# Interface edits in a nanobody designed against a Shewanellaceae DUF1488 domain-containing protein

The starting nanobody sat with all three complementarity-determining regions (CDRs) against a largely helical face of its target, a DUF1488 domain-containing protein from Shewanellaceae. All structures and binding effects described here were computed, not measured.

Target sequence: MYSFGVVMNQSIIFIDDIEWAEQEQAVTLKAQLQGMLIPCKITLSKLNEIYQLSITTEKEALELAEHKRFDLENIFEELIEKEAMDEQGVVLFS

Starting nanobody: EVQLVESGGGLVQPGGSLRLSCAASRFRFGLYNMYWVRQAPGKGLEWVSEIAAFNDETKYPDSVKGRFTISRDNAKNTLYLQMNSLRPEDTAVYYCAAIFFAQKPPPDDLGFDYRGQGTLVTVSS

Structure prediction before any mutation:
Amino acid sequence: MYSFGVVMNQSIIFIDDIEWAEQEQAVTLKAQLQGMLIPCKITLSKLNEIYQLSITTEKEALELAEHKRFDLENIFEELIEKEAMDEQGVVLFS
Amino acid sequence: EVQLVESGGGLVQPGGSLRLSCAASRFRFGLYNMYWVRQAPGKGLEWVSEIAAFNDETKYPDSVKGRFTISRDNAKNTLYLQMNSLRPEDTAVYYCAAIFFAQKPPPDDLGFDYRGQGTLVTVSS
Repeated sequence: MYSFGVVMNQSIIFIDDIEWAEQEQAVTLKAQLQGMLIPCKITLSKLNEIYQLSITTEKEALELAEHKRFDLENIFEELIEKEAMDEQGVVLFS
Repeated sequence: EVQLVESGGGLVQPGGSLRLSCAASRFRFGLYNMYWVRQAPGKGLEWVSEIAAFNDETKYPDSVKGRFTISRDNAKNTLYLQMNSLRPEDTAVYYCAAIFFAQKPPPDDLGFDYRGQGTLVTVSS
């Protein structure tokens, strides 16, 4: 339904604090789109790739994600618009 | 709808310079690796330059290295190509192209997410 020509029809809102997902070794943001919750995860490995860093710990990853929150939100908005959710409604960027 | 609009082409003598611009709209420009590609008369598409999203790392083939400089201004959603020391073999239609930063560069134009309509550069002696 939504295209750039009708830019104000839907919005994605990021809620709650950024969390760590130990199993995926990923930072998790929570997006909300018209009441639907979409977990958005980015792995430590991908963060290192994007920002050309060599961080290794959960603490470093969370600190980076807080600092880069708006960048990450923009990335996940793009992925959601490209329908990159898996069968469980989760976006994993790895 | 996404638009990439190239401008700045024209006729120039060998040894001259031109600056191409590509105005982007209706997509998240900063998330895209950006490219200049060209097509000379009767030839296939040739990659000319690349600038990465986020870190602005640039790449050039040997044919243009040292003469061409790609740059981007994410605040203005604009891509640039500064072309110096132009040669007759640089004559081509130049296209601006984009691919989402997490995708691999395409071998041909089939893998770009977006491509403009092109601007003609003629280098004549």

Numbering is sequential along each chain, not by an antibody scheme. In CDR1, Arg28 formed salt bridges with target Glu77, Glu78 and Glu81, Leu31 lay against target Asn74, Ile75 and Glu78, and Tyr32 hydrogen-bonded to that same Glu78. Phe54 in CDR2 and Phe100, Phe101 and Ala102 in CDR3 covered a hydrophobic patch formed by target Ile50, Ile75, Leu79 and Phe93. This nanobody served as the first working design.

## Round 1: Y32R, F100D, Y114D

With Y32R, F100D and Y114D, predicted affinity decreased sharply. Binder Tyr32 had hydrogen-bonded to target Glu78, and Phe100 had rested on target Glu78, Leu79 and Lys82, while binder Tyr114 had no stable partner. The variant could not be placed reliably, but exchanging a ring for a carboxylate beside a glutamate was plausibly costly.

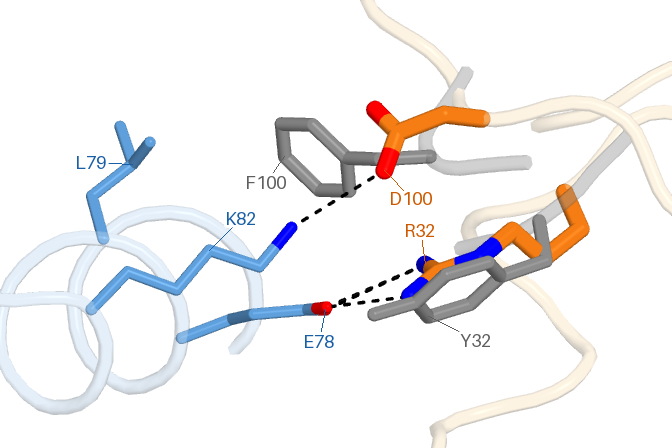
F100D and Y32R near target Glu78, Leu79 and Lys82, with old side chains in gray, new ones in orange and target residues in blue. Each close-up shows one of several predicted models, with close polar atoms joined by dashes; the discussion ignores those that don't recur across predictions.

## Round 2: F101V, A102G, D108E

The combination of F101V, A102G and D108E was predicted to bind better and became the working design. Val101 still met target Ile50 and Ile75, and Gly102 made a backbone hydrogen bond to target Lys46. Both positions released target Phe93, which binder Phe100 picked up as it left target Lys82. Binder Phe54 also gained target Tyr51 and Asp71, while Glu108 made no lasting contact. Smaller CDR3 residues may have let their neighbours settle closer.

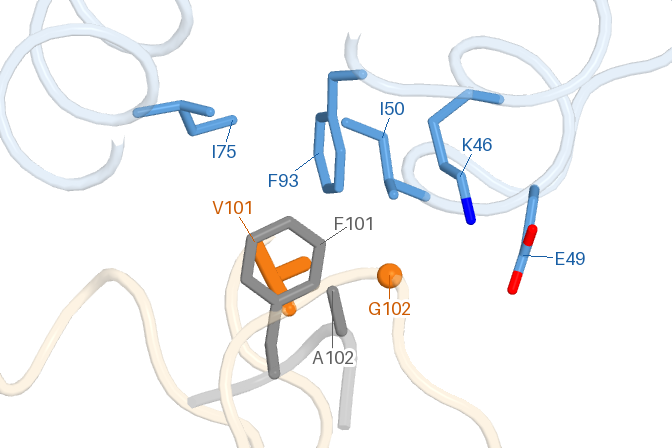
F101V and A102G with target Lys46, Glu49, Ile50, Ile75 and Phe93.

## Round 3: R28M, F100L

Predicted affinity was lower with R28M and F100L. Met28 touched target Asn74 but could not replace arginine's salt bridges to the glutamates. Leu100 kept target Glu78 and Leu79 while losing Ile75 and Phe93. New contacts, from binder Gln103 to target Phe93 and binder Asp113 to target Lys82, apparently did not offset the lost charge and reach.

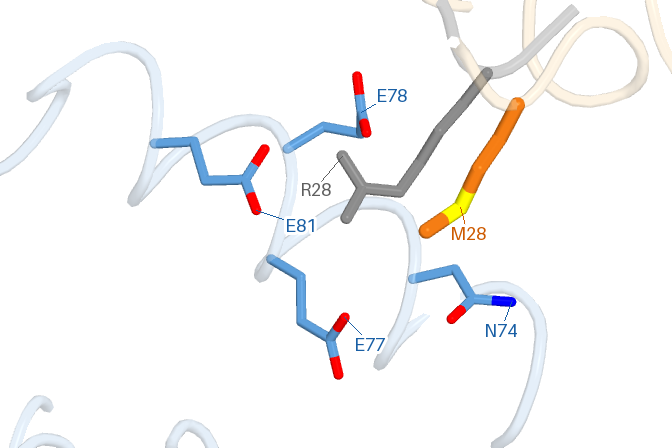
R28M with target Asn74, Glu77, Glu78 and Glu81.

## Round 4: Y32K, F100V

A variant carrying Y32K and F100V was predicted to bind far worse. Tyr32 had hydrogen-bonded to target Glu78 and Lys82, and Phe100 had spanned target Ile75, Glu78, Leu79 and Phe93. No dependable binding geometry emerged. Valine was probably too short for that span, and lysine cannot both donate and accept hydrogen bonds as a tyrosine hydroxyl can.

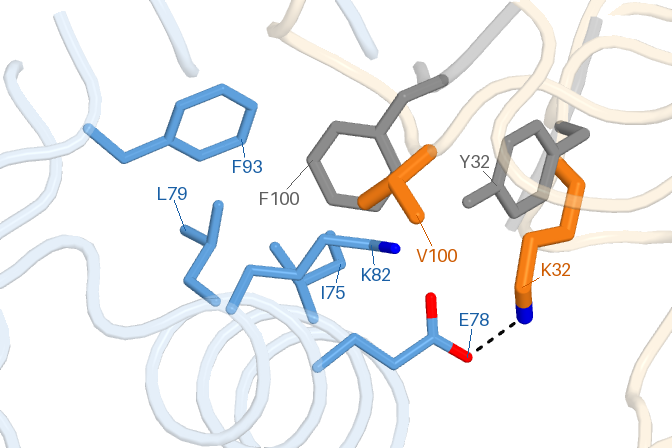
F100V and Y32K with target Ile75, Glu78, Leu79, Lys82 and Phe93.

## Round 5: R28L, G102Y

R28L and G102Y brought a large decrease in predicted affinity. The variant's placement was uncertain, so only the old contacts offered clues. Leucine could not reproduce Arg28's salt bridges to the target, and tyrosine may have crowded the spot where the Gly102 backbone met target Lys46.

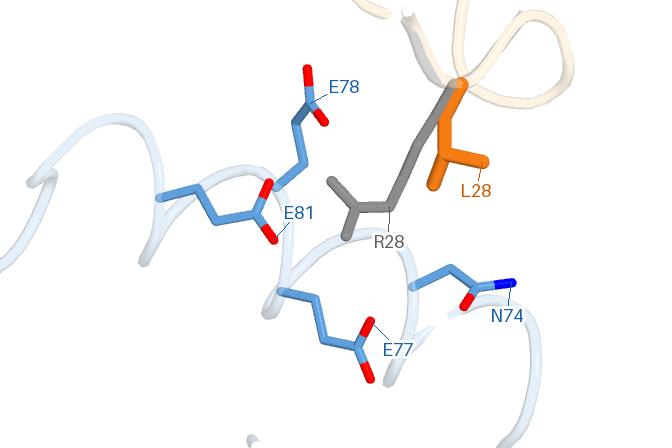
R28L, overlaid on the working design's pose, with target Asn74, Glu77, Glu78 and Glu81.

## Round 6: F54R, V101I

After F54R and V101I, predicted affinity decreased. Arg54 formed a salt bridge with target Asp71 but gave up the ring's packing against target Ile50, Tyr51 and Ile75. Ile101 retained target Ile75 and also lost Ile50. The charge pair seemed a poor exchange for covering this nonpolar surface.

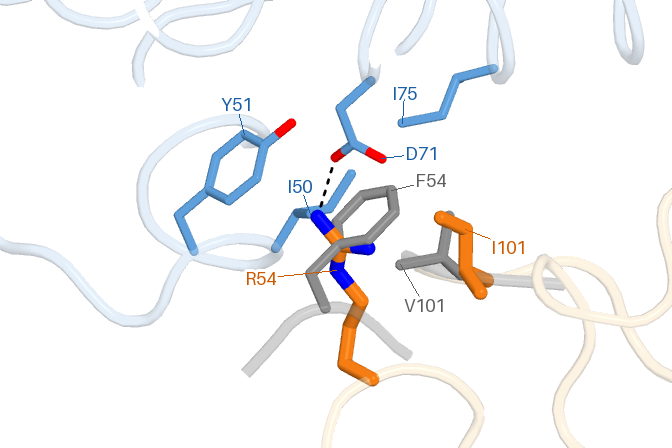
F54R and V101I with target Ile50, Tyr51, Asp71 and Ile75.

## Round 7: F54M, N55T

With F54M and N55T, predicted affinity increased, and both edits were kept. Met54 retained target Tyr51 and Asp71, though not Ile50 or Ile75. Thr55 settled against target Tyr51 and Gln52, which asparagine had only grazed, and binder Glu57 also reached target Gln52. A closer fit along this edge may explain the pair's benefit.

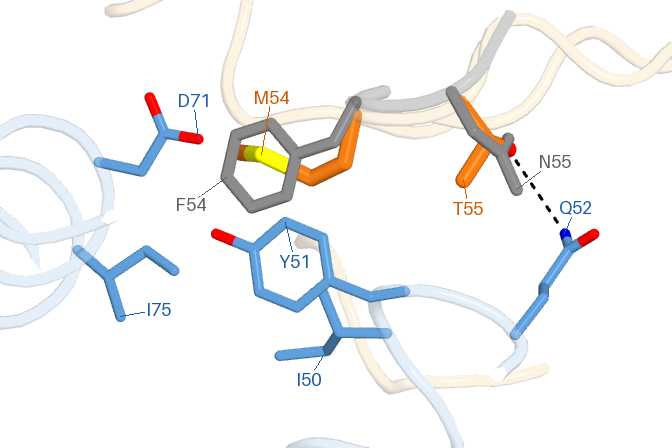
F54M and N55T with target Ile50, Tyr51, Gln52, Asp71 and Ile75.

## Round 8: Q103T, K104P, P106N

Q103T, K104P and P106N left predicted affinity essentially unchanged and were not adopted. Binder Gln103 and Lys104 had merely brushed target Glu49. Pro104 still did, whereas Thr103 and either residue at binder position 106 lacked a regular partner, so little changed at the interface.

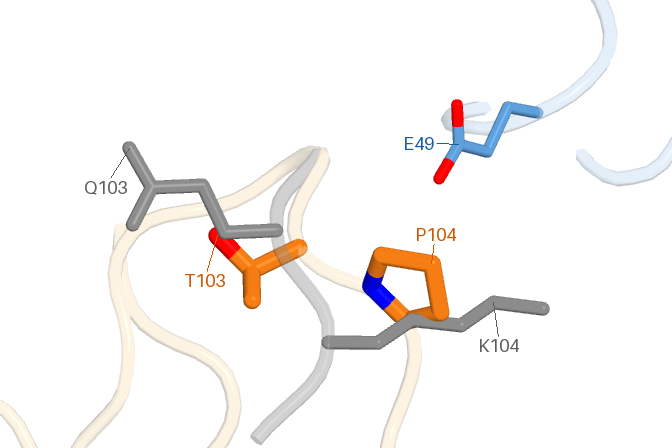
K104P and Q103T with target Glu49.

## Round 9: P107Y, D109T

Predicted affinity was about the same with P107Y and D109T, so the working design stood. Neither CDR3 position engaged the target consistently before or after, which probably explains the indifference to an added ring and a removed charge.

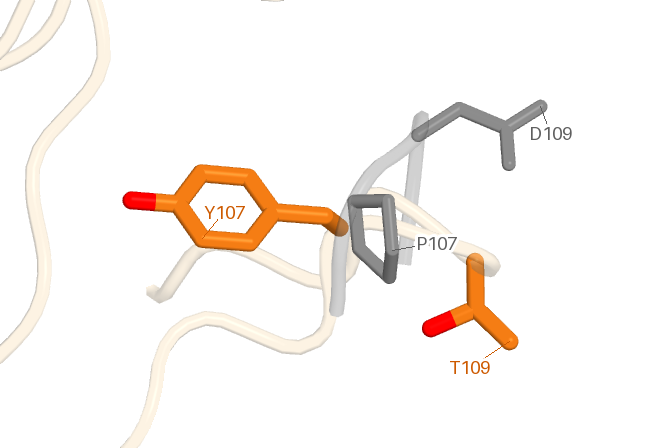
P107Y and D109T, with no target residue near enough to be drawn.

## Round 10: M54F, T55G, E57Y

Together, M54F, T55G and E57Y made no appreciable difference to predicted affinity and were set aside. Phe54 regained target Ile50 and Ile75 and added a backbone hydrogen bond to target Gln52. However, Gly55 lost threonine's packing, and Tyr57 lay against target Gln52 without glutamate's hydrogen bond. Gains and losses may have cancelled.

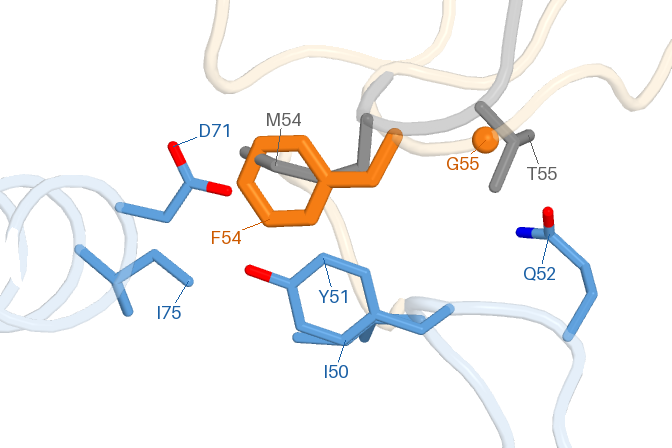
M54F and T55G with target Ile50, Tyr51, Gln52, Asp71 and Ile75.

## Round 11: G102P, Y114F

For G102P with Y114F, predicted affinity was much lower. Pro102 preserved the backbone hydrogen bond to target Lys46 and added packing against target Lys46, Ile50 and Phe93, while Phe114 lost only a marginal contact with target Lys82. These contacts did not explain the result, although proline may have strained the loop.

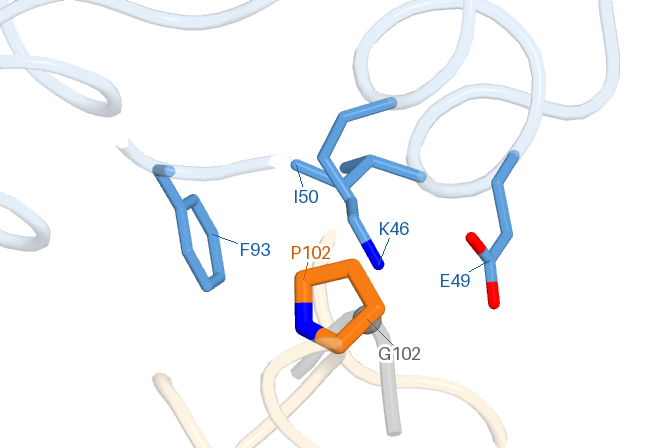
G102P with target Lys46, Glu49, Ile50 and Phe93.

## Round 12: Y32D, V101H

The nanobody with Y32D and V101H was predicted to bind much worse, and its position on the target was unresolved. Aspartate might repel target Glu78, to which Tyr32 had hydrogen-bonded. The polar histidine probably suited target Ile50 and Ile75 less well than valine had.

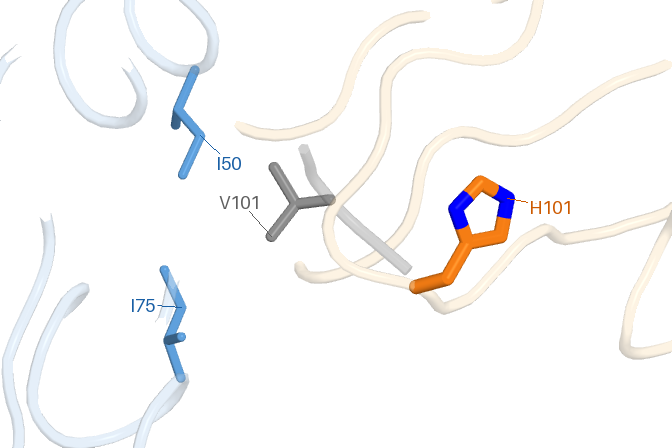
V101H, overlaid on the working design's pose, with target Ile50 and Ile75.

## Round 13: A52T, A53V, F100M

Predicted affinity decreased steeply with A52T, A53V and F100M. Met100 held target Ile75, Glu78 and Leu79 but missed Phe93. Binder Thr52 and Val53 lost the alanines' faint contacts with target Gln52 and Ile50, and neighbouring CDR2 residues lost packing against target Tyr51, Gln52 and Asp71. The missing aromatic contact, a displaced CDR2, or both could have been responsible.

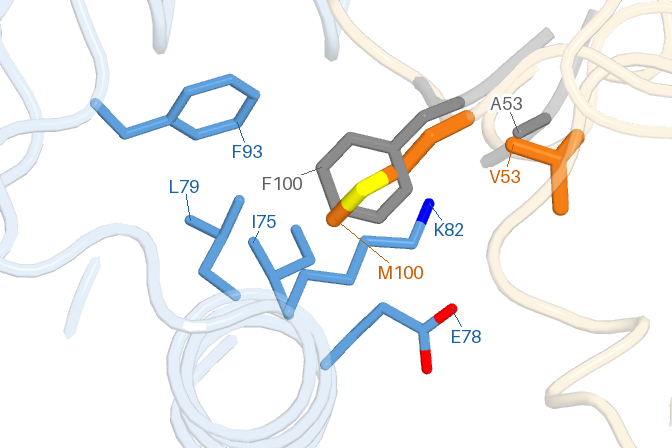
F100M and A53V with target Ile75, Glu78, Leu79, Lys82 and Phe93.

## Round 14: K104T, Y114E

K104T and Y114E gave a lower predicted affinity. Binder Lys104 had skimmed target Glu49, and Tyr114 had skimmed target Lys82; neither replacement held a contact. Such small losses explained little, though a more negative binder may be disfavored near this acidic face.

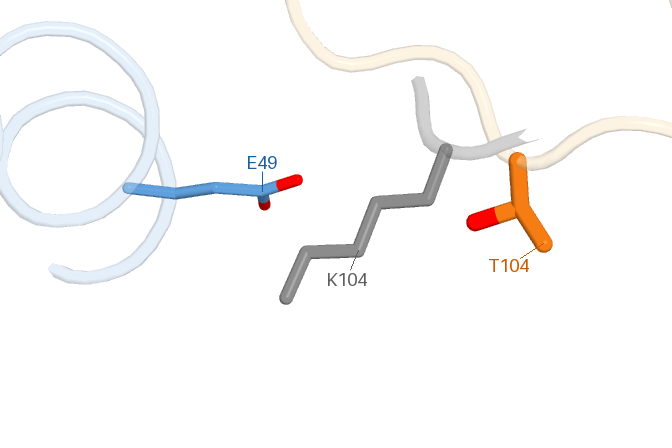
K104T with target Glu49.

## Round 15: A52L, E57I

Predicted affinity was higher with A52L and E57I, which entered the working design. Binder Leu52 pressed against target Gln52, which alanine had scarcely reached. Ile57 kept the packing on that glutamine but not glutamate's hydrogen bond. Fuller nonpolar enclosure of the glutamine, or the removal of a negative charge, may have outweighed that loss.

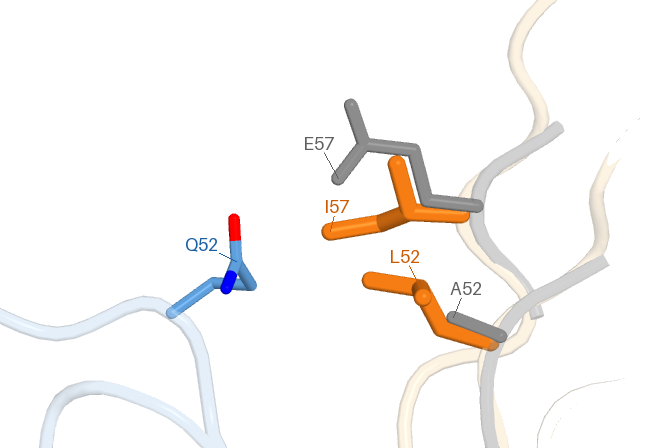
E57I and A52L with target Gln52.

## Round 16: M54F, P105L, D109T

The variant with M54F, P105L and D109T was predicted to bind about equally well and was not retained. In the working design, Met54 by now reached target Ile50, Tyr51, Asp71 and Ile75, and phenylalanine covered the same residues. Binder positions 105 and 109 remained without stable contacts.

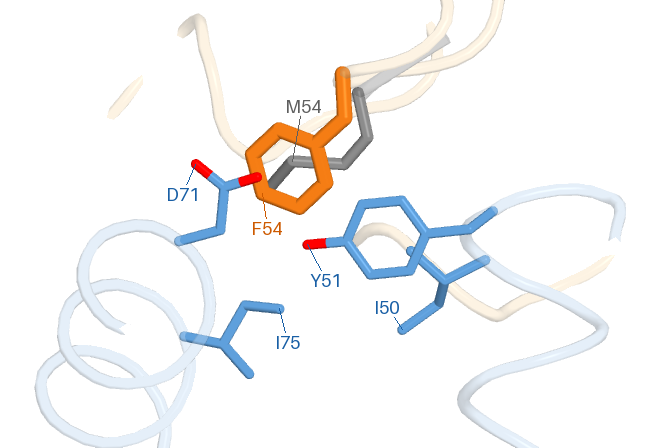
M54F with target Ile50, Tyr51, Asp71 and Ile75.

## Round 17: M54W, T55W, F100L

With M54W, T55W and F100L, predicted affinity was far lower. The tryptophans kept their predecessors' partners, but Leu100 again lost target Ile75 and Phe93. Binder Leu52 also left target Gln52, and Tyr32 lost its hydrogen bond to target Lys82. Added bulk in CDR2 may have compounded the loss of the Phe100 ring.

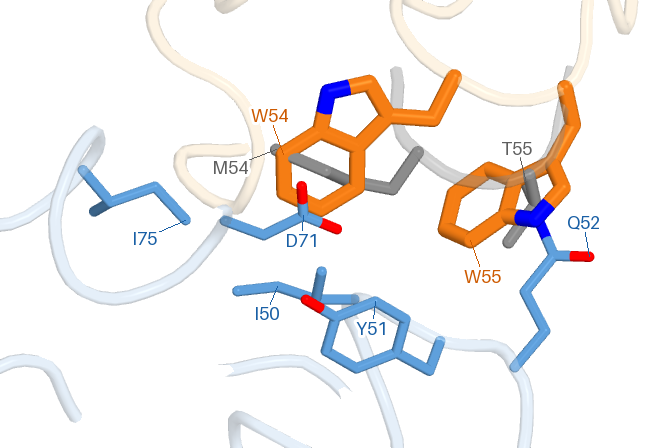
M54W and T55W with target Ile50, Tyr51, Gln52, Asp71 and Ile75.

## Final design and target preferences

The best design came from round 15 and carried A52L, F54M, N55T, E57I, F101V, A102G and D108E. It was predicted to bind far better than the start, with a confidently modelled interface.

Final nanobody: EVQLVESGGGLVQPGGSLRLSCAASRFRFGLYNMYWVRQAPGKGLEWVSEILAMTDITKYPDSVKGRFTISRDNAKNTLYLQMNSLRPEDTAVYYCAAIFVGQKPPPEDLGFDYRGQGTLVTVSS

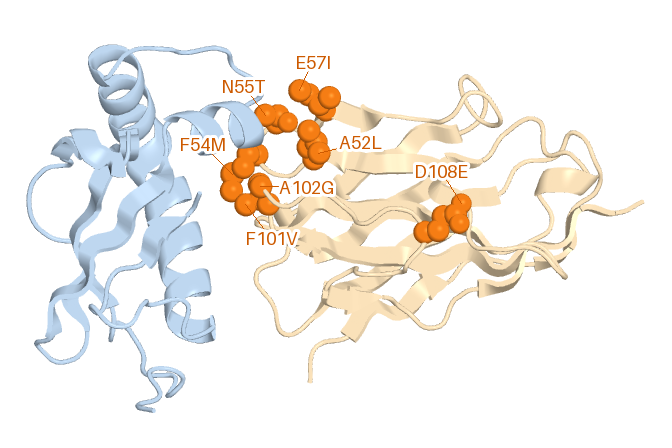
The final complex, with the target in pale blue, the binder in pale orange and side chains that differ from the start as orange spheres.

Because edits were always combined, preferences at single positions remain inferences. Facing the target's acidic helix, the predictions favored binder Arg28 for salt bridges, Leu31 for packing and Tyr32 for hydrogen bonds. Over the hydrophobic patch, they favored an aromatic Phe100 that reaches target Phe93, a compact nonpolar Val101, and Gly102 with its backbone bonded to target Lys46. In CDR2, methionine or phenylalanine served at position 54, with Thr55 against target Tyr51 and the aliphatic Leu52 and Ile57 around target Gln52. Binder positions 105 to 109 appeared to contribute little.

The predictions disfavored combinations that removed the binder's Arg28 or Phe100, placed a charge at position 32 or 54, replaced Gly102 with a bulky or rigid residue, or changed Tyr114, despite its marginal contact.